# A nanobody against a SunI-like PH domain protein

The target was a sublancin immunity protein SunI-like PH domain-containing protein from Bacillaceae.

Target sequence: MEPKVIDDGQNIIIKWQFSKIVIPSEGIKEVLSDDTYGGNDPKALRIGFPYGSTDRVLLRTNEGNYLIYTSNPHTITKKLKKYVQ

Starting nanobody, numbered sequentially along the chain: QVQLQESGGGLVQPGGSLRLSCAASGSTISNYHVGWYRQVPGKERELVATIDTGGETDFADSARGRFTISRGNAKNTVYLQMNNLKPEDTAVYYCWSQNVYNLWDQTWGQGTQVTVSS

This is the structural model for those sequences.
């Protein structure tokens, strides 16, 4: 049900329903979770179904910004932050 | 590529009801997950209600029991029925959609104002 985030070292792969997004790990600029940045990004590509209890991870990349809806924001943030340029 | 137009907002007294419409054009809304969000100036857009392509619904806690969401696929429209409105429901309400076959096809409407005041 939730988006699946896969780290293969060279790419971050995000799978949701019938779609797959491949992001070079070297292109990750910023990973923000929950309310730490105090805002919503209406222009970010939303990944996942926005259930009321699902938290958010904002992923800023060279190719664009993504807003990932997940019940495990800490796990996804930890996985991605090691690539932040 | 779908285009969304919200309507049905307005001024209503506490305890009143409004029905918002999200009319789609350019594509059939039946292939899209649809959500209603709302935004008070200076705050984030927050989820209010969602309906998936199979008709399964979910609601924010603040809306549960008072709002319902439904599809009128023959009219290419999604509705938000809001009952027992409260001053804290005052916001701009946005319709949002996501194509189940193409994640990059995500669209917001331009919003409709709901004001709940005596």

All structures and effects on binding here are a model's predictions, and none was measured.

## Binder loops CDR2 and CDR3

Trial 1 made the change p.Glu56Arg in CDR2. The starting nanobody could not be placed reliably on the target, so Glu56 had no known partners. The change was predicted to improve binding by a large margin. Arg56 only grazed target Tyr51, which hardly explains so large an effect. Arginine can rest against an aromatic ring, and reversing the charge may also have helped. This design became the baseline.

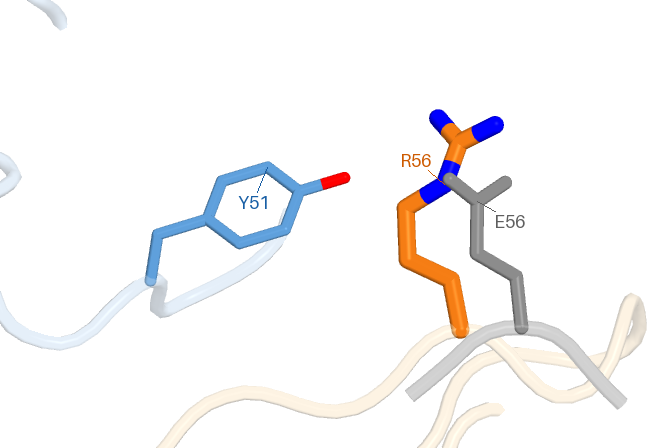
The change p.Glu56Arg beside target Tyr51, with the old side chain gray, the new one orange and target residues blue. The close-ups each come from a single predicted structure, whose polar contacts are dashed; the text counts only contacts that most of the models share.

Trial 2 tested p.Leu103Pro in CDR3. Leu103 had nestled among target Trp16, Ser19, Ile21, Leu45 and Ile47 and hydrogen-bonded to Ser19 through its backbone. With proline, the predicted association seemed to deteriorate sharply, and no dependable binding position remained. Proline lacks both leucine's reach and a backbone NH, so it may have disturbed packing and loop shape together.

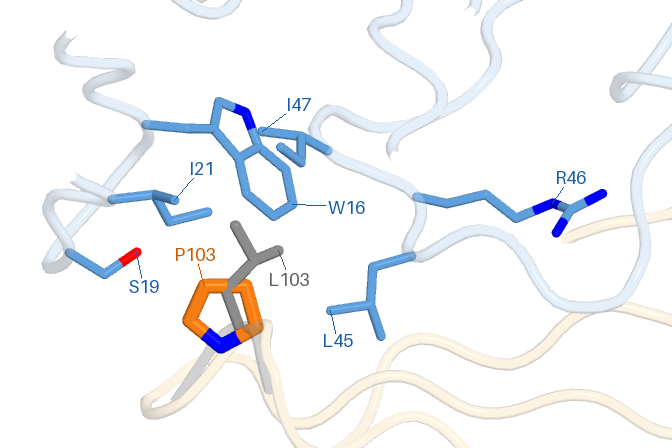
The change p.Leu103Pro with target Trp16, Ser19, Ile21, Leu45, Arg46 and Ile47.

Trial 3 combined p.Asp58Val + p.Val100Ile. Asp58, in CDR2, had touched target Tyr51 and hydrogen-bonded to the backbone of Gly52, while Val100, in CDR3, had brushed target Gln17 and Phe18. The bottom line was much poorer predicted binding. Val58 lay against target Phe49, Pro50 and Tyr51, and Ile100 met its partners more fully, but the hydrogen bonds from binder positions 58 and 103 were gone. Extra nonpolar contact may not have made up for them, though neither change could be blamed alone.

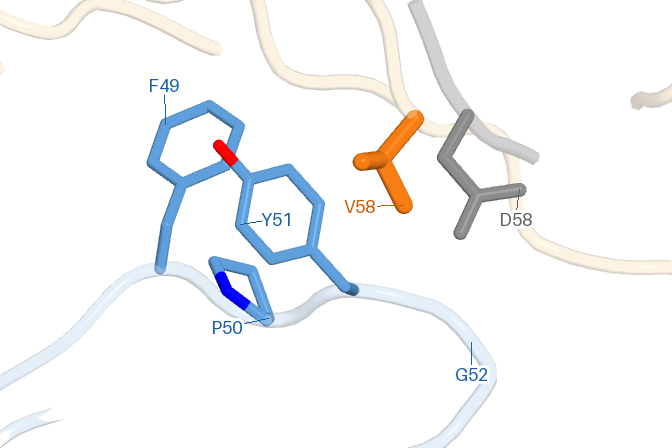
The change p.Asp58Val with target Phe49, Pro50, Tyr51 and Gly52.

Trial 4 made p.Asp58Gly alone, removing the side chain that met target Tyr51 and Gly52. What this did, basically, was leave predicted binding as it was. Gly58 stayed only faintly in touch with both residues, but binder Asp52, Trp96 and Val100 gained contact with target Tyr51, Phe49 and Phe18, respectively, perhaps compensating. The baseline kept Asp58.

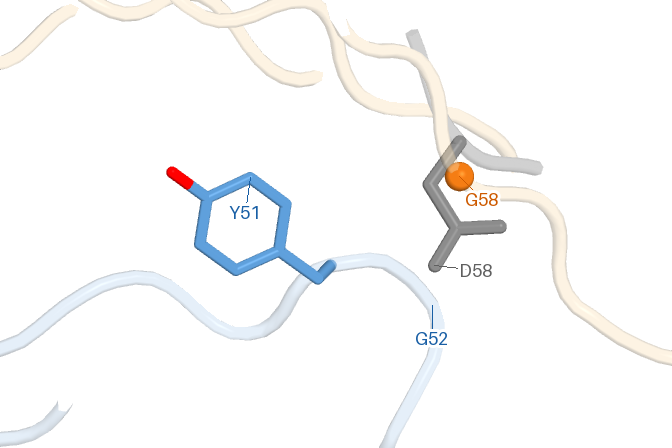
The change p.Asp58Gly with target Tyr51 and Gly52.

Trial 5 paired p.Val100Gly + p.Gln106Thr in CDR3. Val100 had skimmed target Gln17 and Phe18, and Gln106 had lain along target Leu45 and Arg46, hydrogen-bonding to the Arg46 backbone. The variant behaved as a badly compromised binder in the model, which could no longer settle on a docked position. Threonine may have been too short for that bond, or glycine may have loosened the loop.

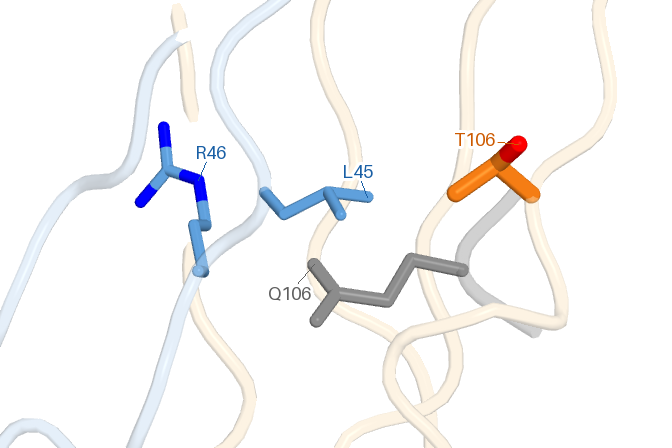
The change p.Gln106Thr with target Leu45 and Arg46.

## CDR2 and the target's Phe49–Tyr51 loop

Trial 6 introduced p.Thr50Tyr in CDR2, where threonine had rested on target Phe49 and Pro50. This was predicted to improve binding. Tyr50 kept both partners and reached Tyr51 too. Binder Arg45 and Val100 gained contact with target Pro42 and Phe18, respectively, while binder Asp52 left Phe49. A broad aromatic face plausibly suited this run of three ring-bearing residues better than a small side chain did. Tyr50 joined Arg56 in the baseline.

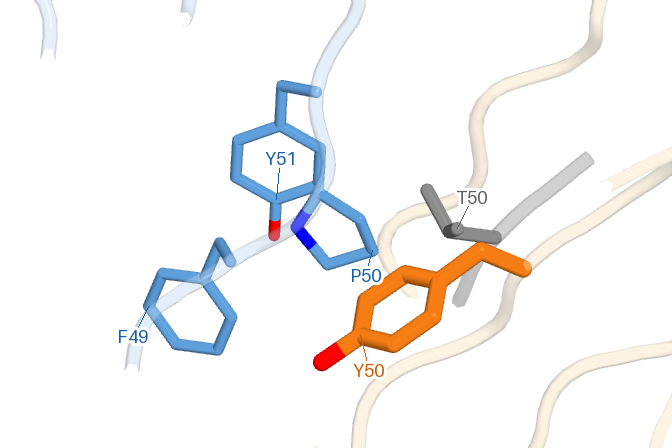
The change p.Thr50Tyr with target Phe49, Pro50 and Tyr51.

Trial 7 tried p.Arg56Leu, replacing an arginine that now leaned on target Tyr51. With leucine, the modelled association seemed to deteriorate. Leu56 still touched Tyr51, so contact alone did not account for the difference. Arginine's charge or long reach may have mattered.

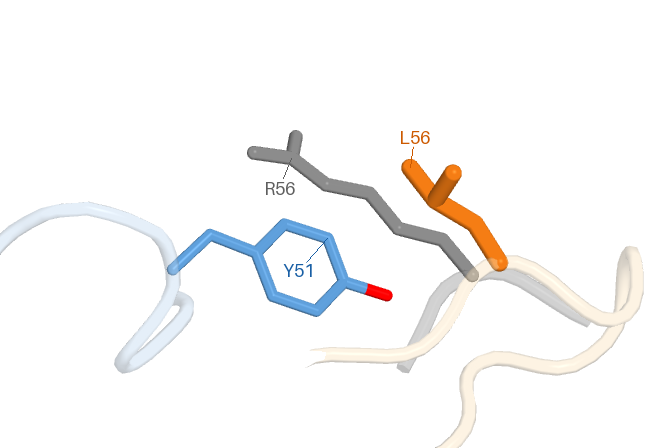
The change p.Arg56Leu beside target Tyr51.

Trial 8 repeated p.Asp58Gly, now with Tyr50 present. In this baseline, Asp58 touched target Tyr51 and hydrogen-bonded to both Tyr37 and the Gly52 backbone. The verdict was far poorer predicted binding. Gly58 held no lasting contact, although binder Asp52 returned to target Phe49. Aspartate had more bonds to lose than in trial 4, which may be why the same change cost more. A neutral result need not carry over once neighbouring residues change.

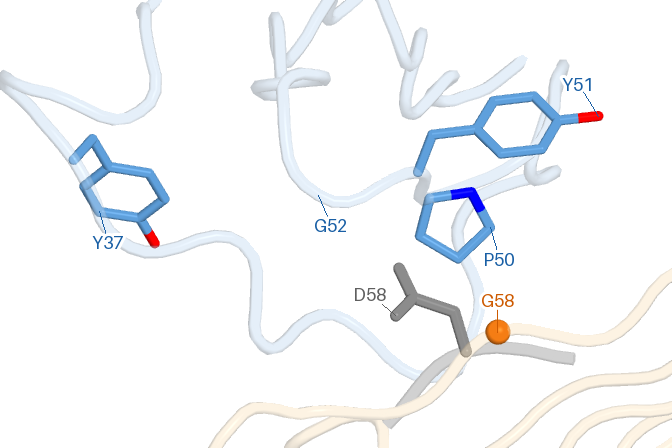
The change p.Asp58Gly with target Tyr37, Pro50, Tyr51 and Gly52.

Trial 9 combined p.Tyr50Val + p.Arg56Gln. Tyr50 had spanned target Phe49, Pro50 and Tyr51, and Arg56 had also met Tyr51. What the pair did, in essence, was greatly reduce predicted binding. Val50 no longer reached Tyr51, Gln56 only brushed it and Phe49, and binder Asp52 lost a hydrogen bond to Tyr51. CDR3 contacts shifted as well. A weaker hold on Tyr51 was a likely cause, though each change's share was unknown.

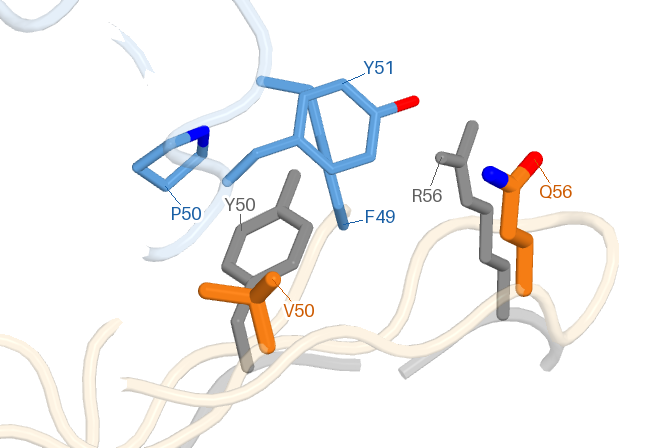
The changes p.Tyr50Val + p.Arg56Gln with target Phe49, Pro50 and Tyr51.

## Around target Phe18 and Tyr51

Trial 10 made p.Tyr50Phe + p.Tyr101Lys. Tyr50 had covered target Phe49, Pro50 and Tyr51, while Tyr101, in CDR3, had lain against target Phe18. The variant was predicted to be a weaker binder. Both new residues kept those partners, but binder Val100 slipped off Phe18. Lysine may have been a poorer match for that ring, or the hydroxyl at position 50 may have mattered.

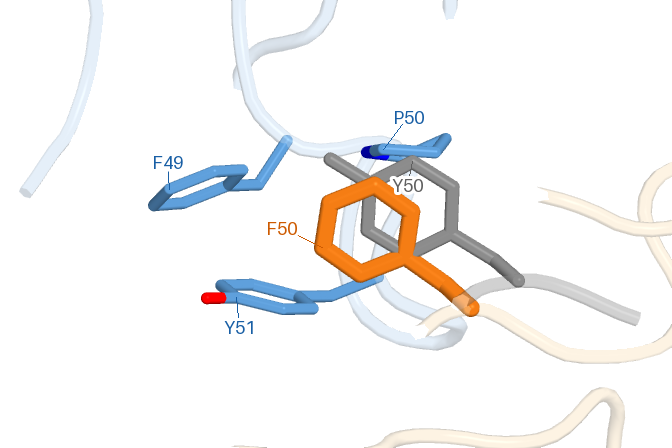
The change p.Tyr50Phe with target Phe49, Pro50 and Tyr51.

Trial 11 tested p.Phe59Leu + p.Tyr101Ile. Phe59, in CDR2, had just reached target Tyr37, and Tyr101 had rested on target Phe18. The pair was predicted to impair binding severely. Leu59 had no consistent partner, and Ile101 traded the Phe18 contact for a backbone hydrogen bond to target Ser19. Together with trial 10, this suggested a preference for an aromatic residue at 101, although that position was never changed alone.

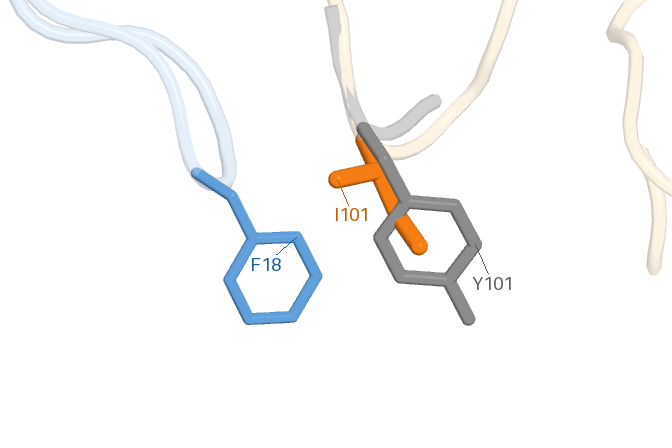
The change p.Tyr101Ile beside target Phe18.

Trial 12 made p.Arg56Tyr, again replacing the arginine that met target Tyr51. With tyrosine, the computed association seemed to deteriorate steeply. Tyr56 kept that contact and binder Trp104 gained one with target Tyr66, so the contacts offered no explanation. Since glutamate, leucine and tyrosine had all fared worse than arginine, positive charge was a reasonable guess at what position 56 needed.

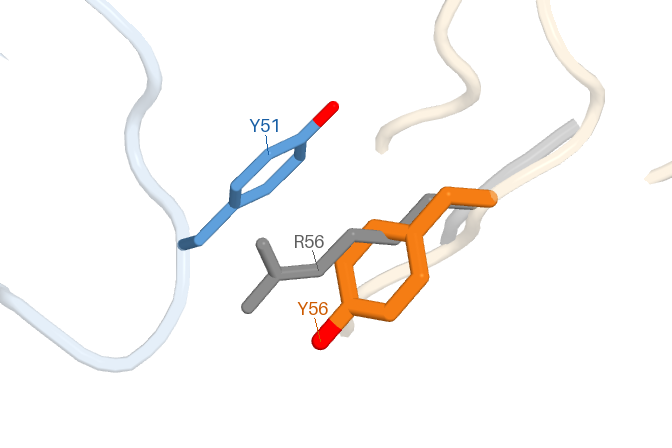
The change p.Arg56Tyr beside target Tyr51.

## The target's strands and neighbouring loops

Trial 13 combined p.Gln98Leu + p.Trp104Arg in CDR3. Gln98 had hydrogen-bonded to the backbone of target Arg46, and Trp104 had covered target Ile21 and Leu45. The bottom line was better predicted binding. Leu98 gave up the hydrogen bond and settled against target Trp16, while Arg104 kept tryptophan's partners and added a hydrogen bond to target Tyr66. Binder His33 also reached Trp16, though Leu103 left target Ile47. Better nonpolar packing around Trp16, the new bond, or both could have helped. Both changes entered the baseline.

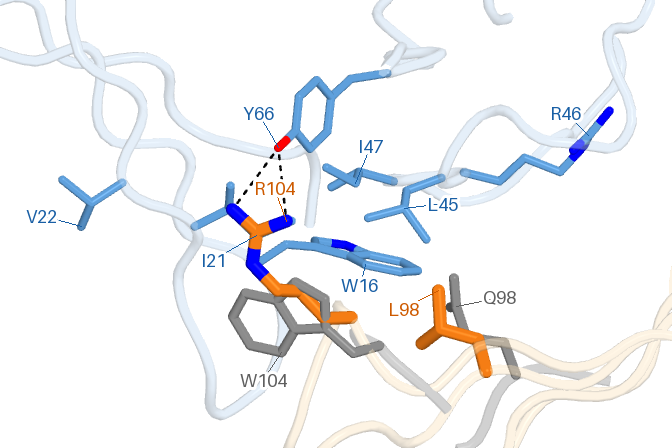
The changes p.Gln98Leu + p.Trp104Arg with target Trp16, Ile21, Val22, Leu45, Arg46, Ile47 and Tyr66.

Trial 14 tried p.Leu98Glu, at the leucine beside target Trp16. Its basic effect was to reduce predicted binding sharply. Glu98 made only glancing contact with target Trp16, Arg46 and Ile47, and binder His33 and Arg56 lost touch with Trp16 and Tyr51, respectively. A charged group is costly to shield from water, and this spot had accepted uncharged glutamine and leucine. The nearby target arginine evidently did not offset that cost.

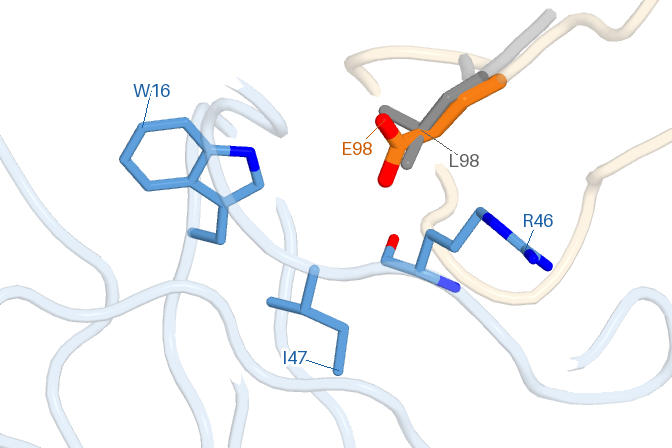
The change p.Leu98Glu with target Trp16, Arg46 and Ile47.

Trial 15 returned to p.Asp58Gly in CDR2, where aspartate now simply touched target Tyr51. The variant behaved as a compromised binder in the prediction. Gly58 had no stable partner, and binder Arg45, Tyr50 and Arg56 lost contact with target Pro42, Pro50 and Tyr51, respectively. A new salt bridge from binder Glu44 to the target's own Arg56 was apparently not enough. Asp58 may have helped position its neighbours once Tyr50 was present.

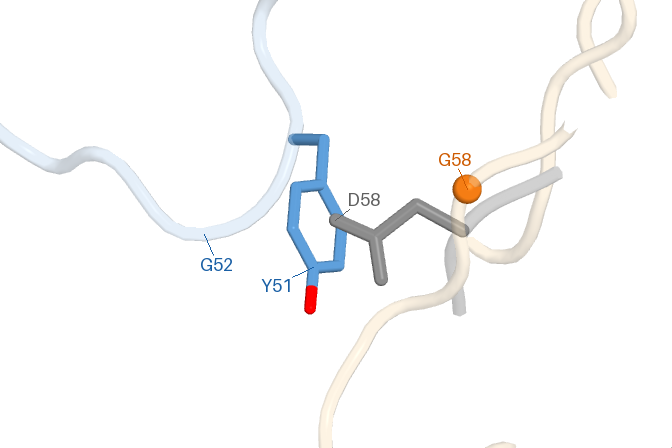
The change p.Asp58Gly with target Tyr51 and Gly52.

Trial 16 paired p.Val100Thr + p.Leu103His in CDR3. Val100 had sat against target Gln17 and Phe18, sharing a backbone-to-backbone hydrogen bond with Phe18. Leu103 had touched target Trp16, Ser19, Lys20 and Ile21, with its backbone bonded to Ser19. The pair was predicted to impair binding greatly. Thr100 lost the Phe18 bond and only skimmed that stretch. His103 kept most of leucine's contacts and even added a hydrogen bond to the Trp16 backbone. Polar side chains may have suited these largely nonpolar surroundings poorly, though either change could have dominated.

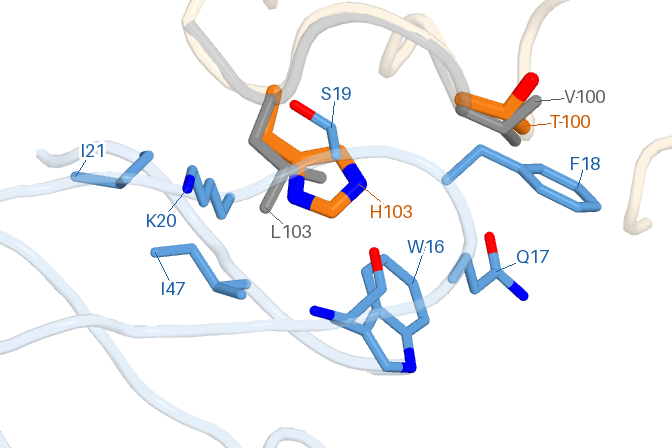
The changes p.Val100Thr + p.Leu103His with target Trp16, Gln17, Phe18, Ser19, Lys20, Ile21 and Ile47.

Trial 17 made p.Arg104Gln, replacing the residue that lay over target Ile21 and Leu45 and hydrogen-bonded to Tyr66. With glutamine, the predicted association seemed to hold. Gln104 kept the packing without the bond, and binder Arg56 lost contact with target Tyr51. Neither the charge at 104 nor the Tyr66 bond therefore appeared essential. This hinted that Leu98 had mattered in trial 13, but a benefit from removing tryptophan remained possible. The baseline kept Arg104.

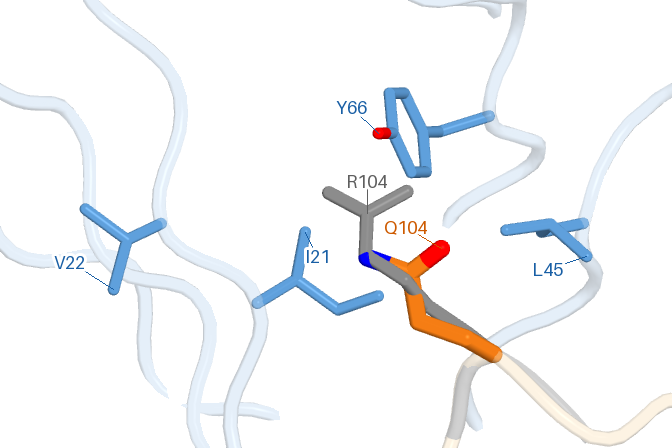
The change p.Arg104Gln with target Ile21, Val22, Leu45 and Tyr66.

## The interface as a whole

The best design came from trial 13 and carried p.Thr50Tyr + p.Glu56Arg + p.Gln98Leu + p.Trp104Arg. It was predicted to bind far better than the starting nanobody, with a confidently modelled interface.

Final sequence: QVQLQESGGGLVQPGGSLRLSCAASGSTISNYHVGWYRQVPGKERELVAYIDTGGRTDFADSARGRFTISRGNAKNTVYLQMNNLKPEDTAVYYCWSLNVYNLRDQTWGQGTQVTVSS

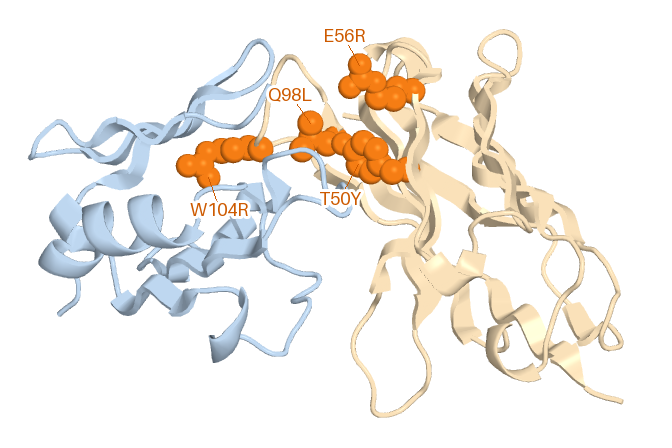
The whole final complex, with the target pale blue, the binder pale orange and side chains that differ from the start as orange spheres.

At the target's Phe49–Tyr51 loop, the predictions favored a broad aromatic side chain at binder position 50, arginine at 56 and, alongside Tyr50, aspartate at 58. Around target Trp16 to Ile21, they favored leucines at binder positions 98 and 103, with the backbones of 100 and 103 bonded to target Phe18 and Ser19. Val100, Tyr101 and Gln106, which bonded to the target's Arg46 backbone, also looked worth keeping, though they were only changed in pairs. Binder position 104 accepted either arginine or glutamine over target Ile21 and Leu45.

The predictions argued against glutamate, leucine or tyrosine at binder position 56, glycine at 58 when Tyr50 was present, a negative charge at 98 and proline at 103. Overall they favored close nonpolar packing against the target's aromatic residues, secured by backbone hydrogen bonds, with arginine and aspartate beside target Tyr51.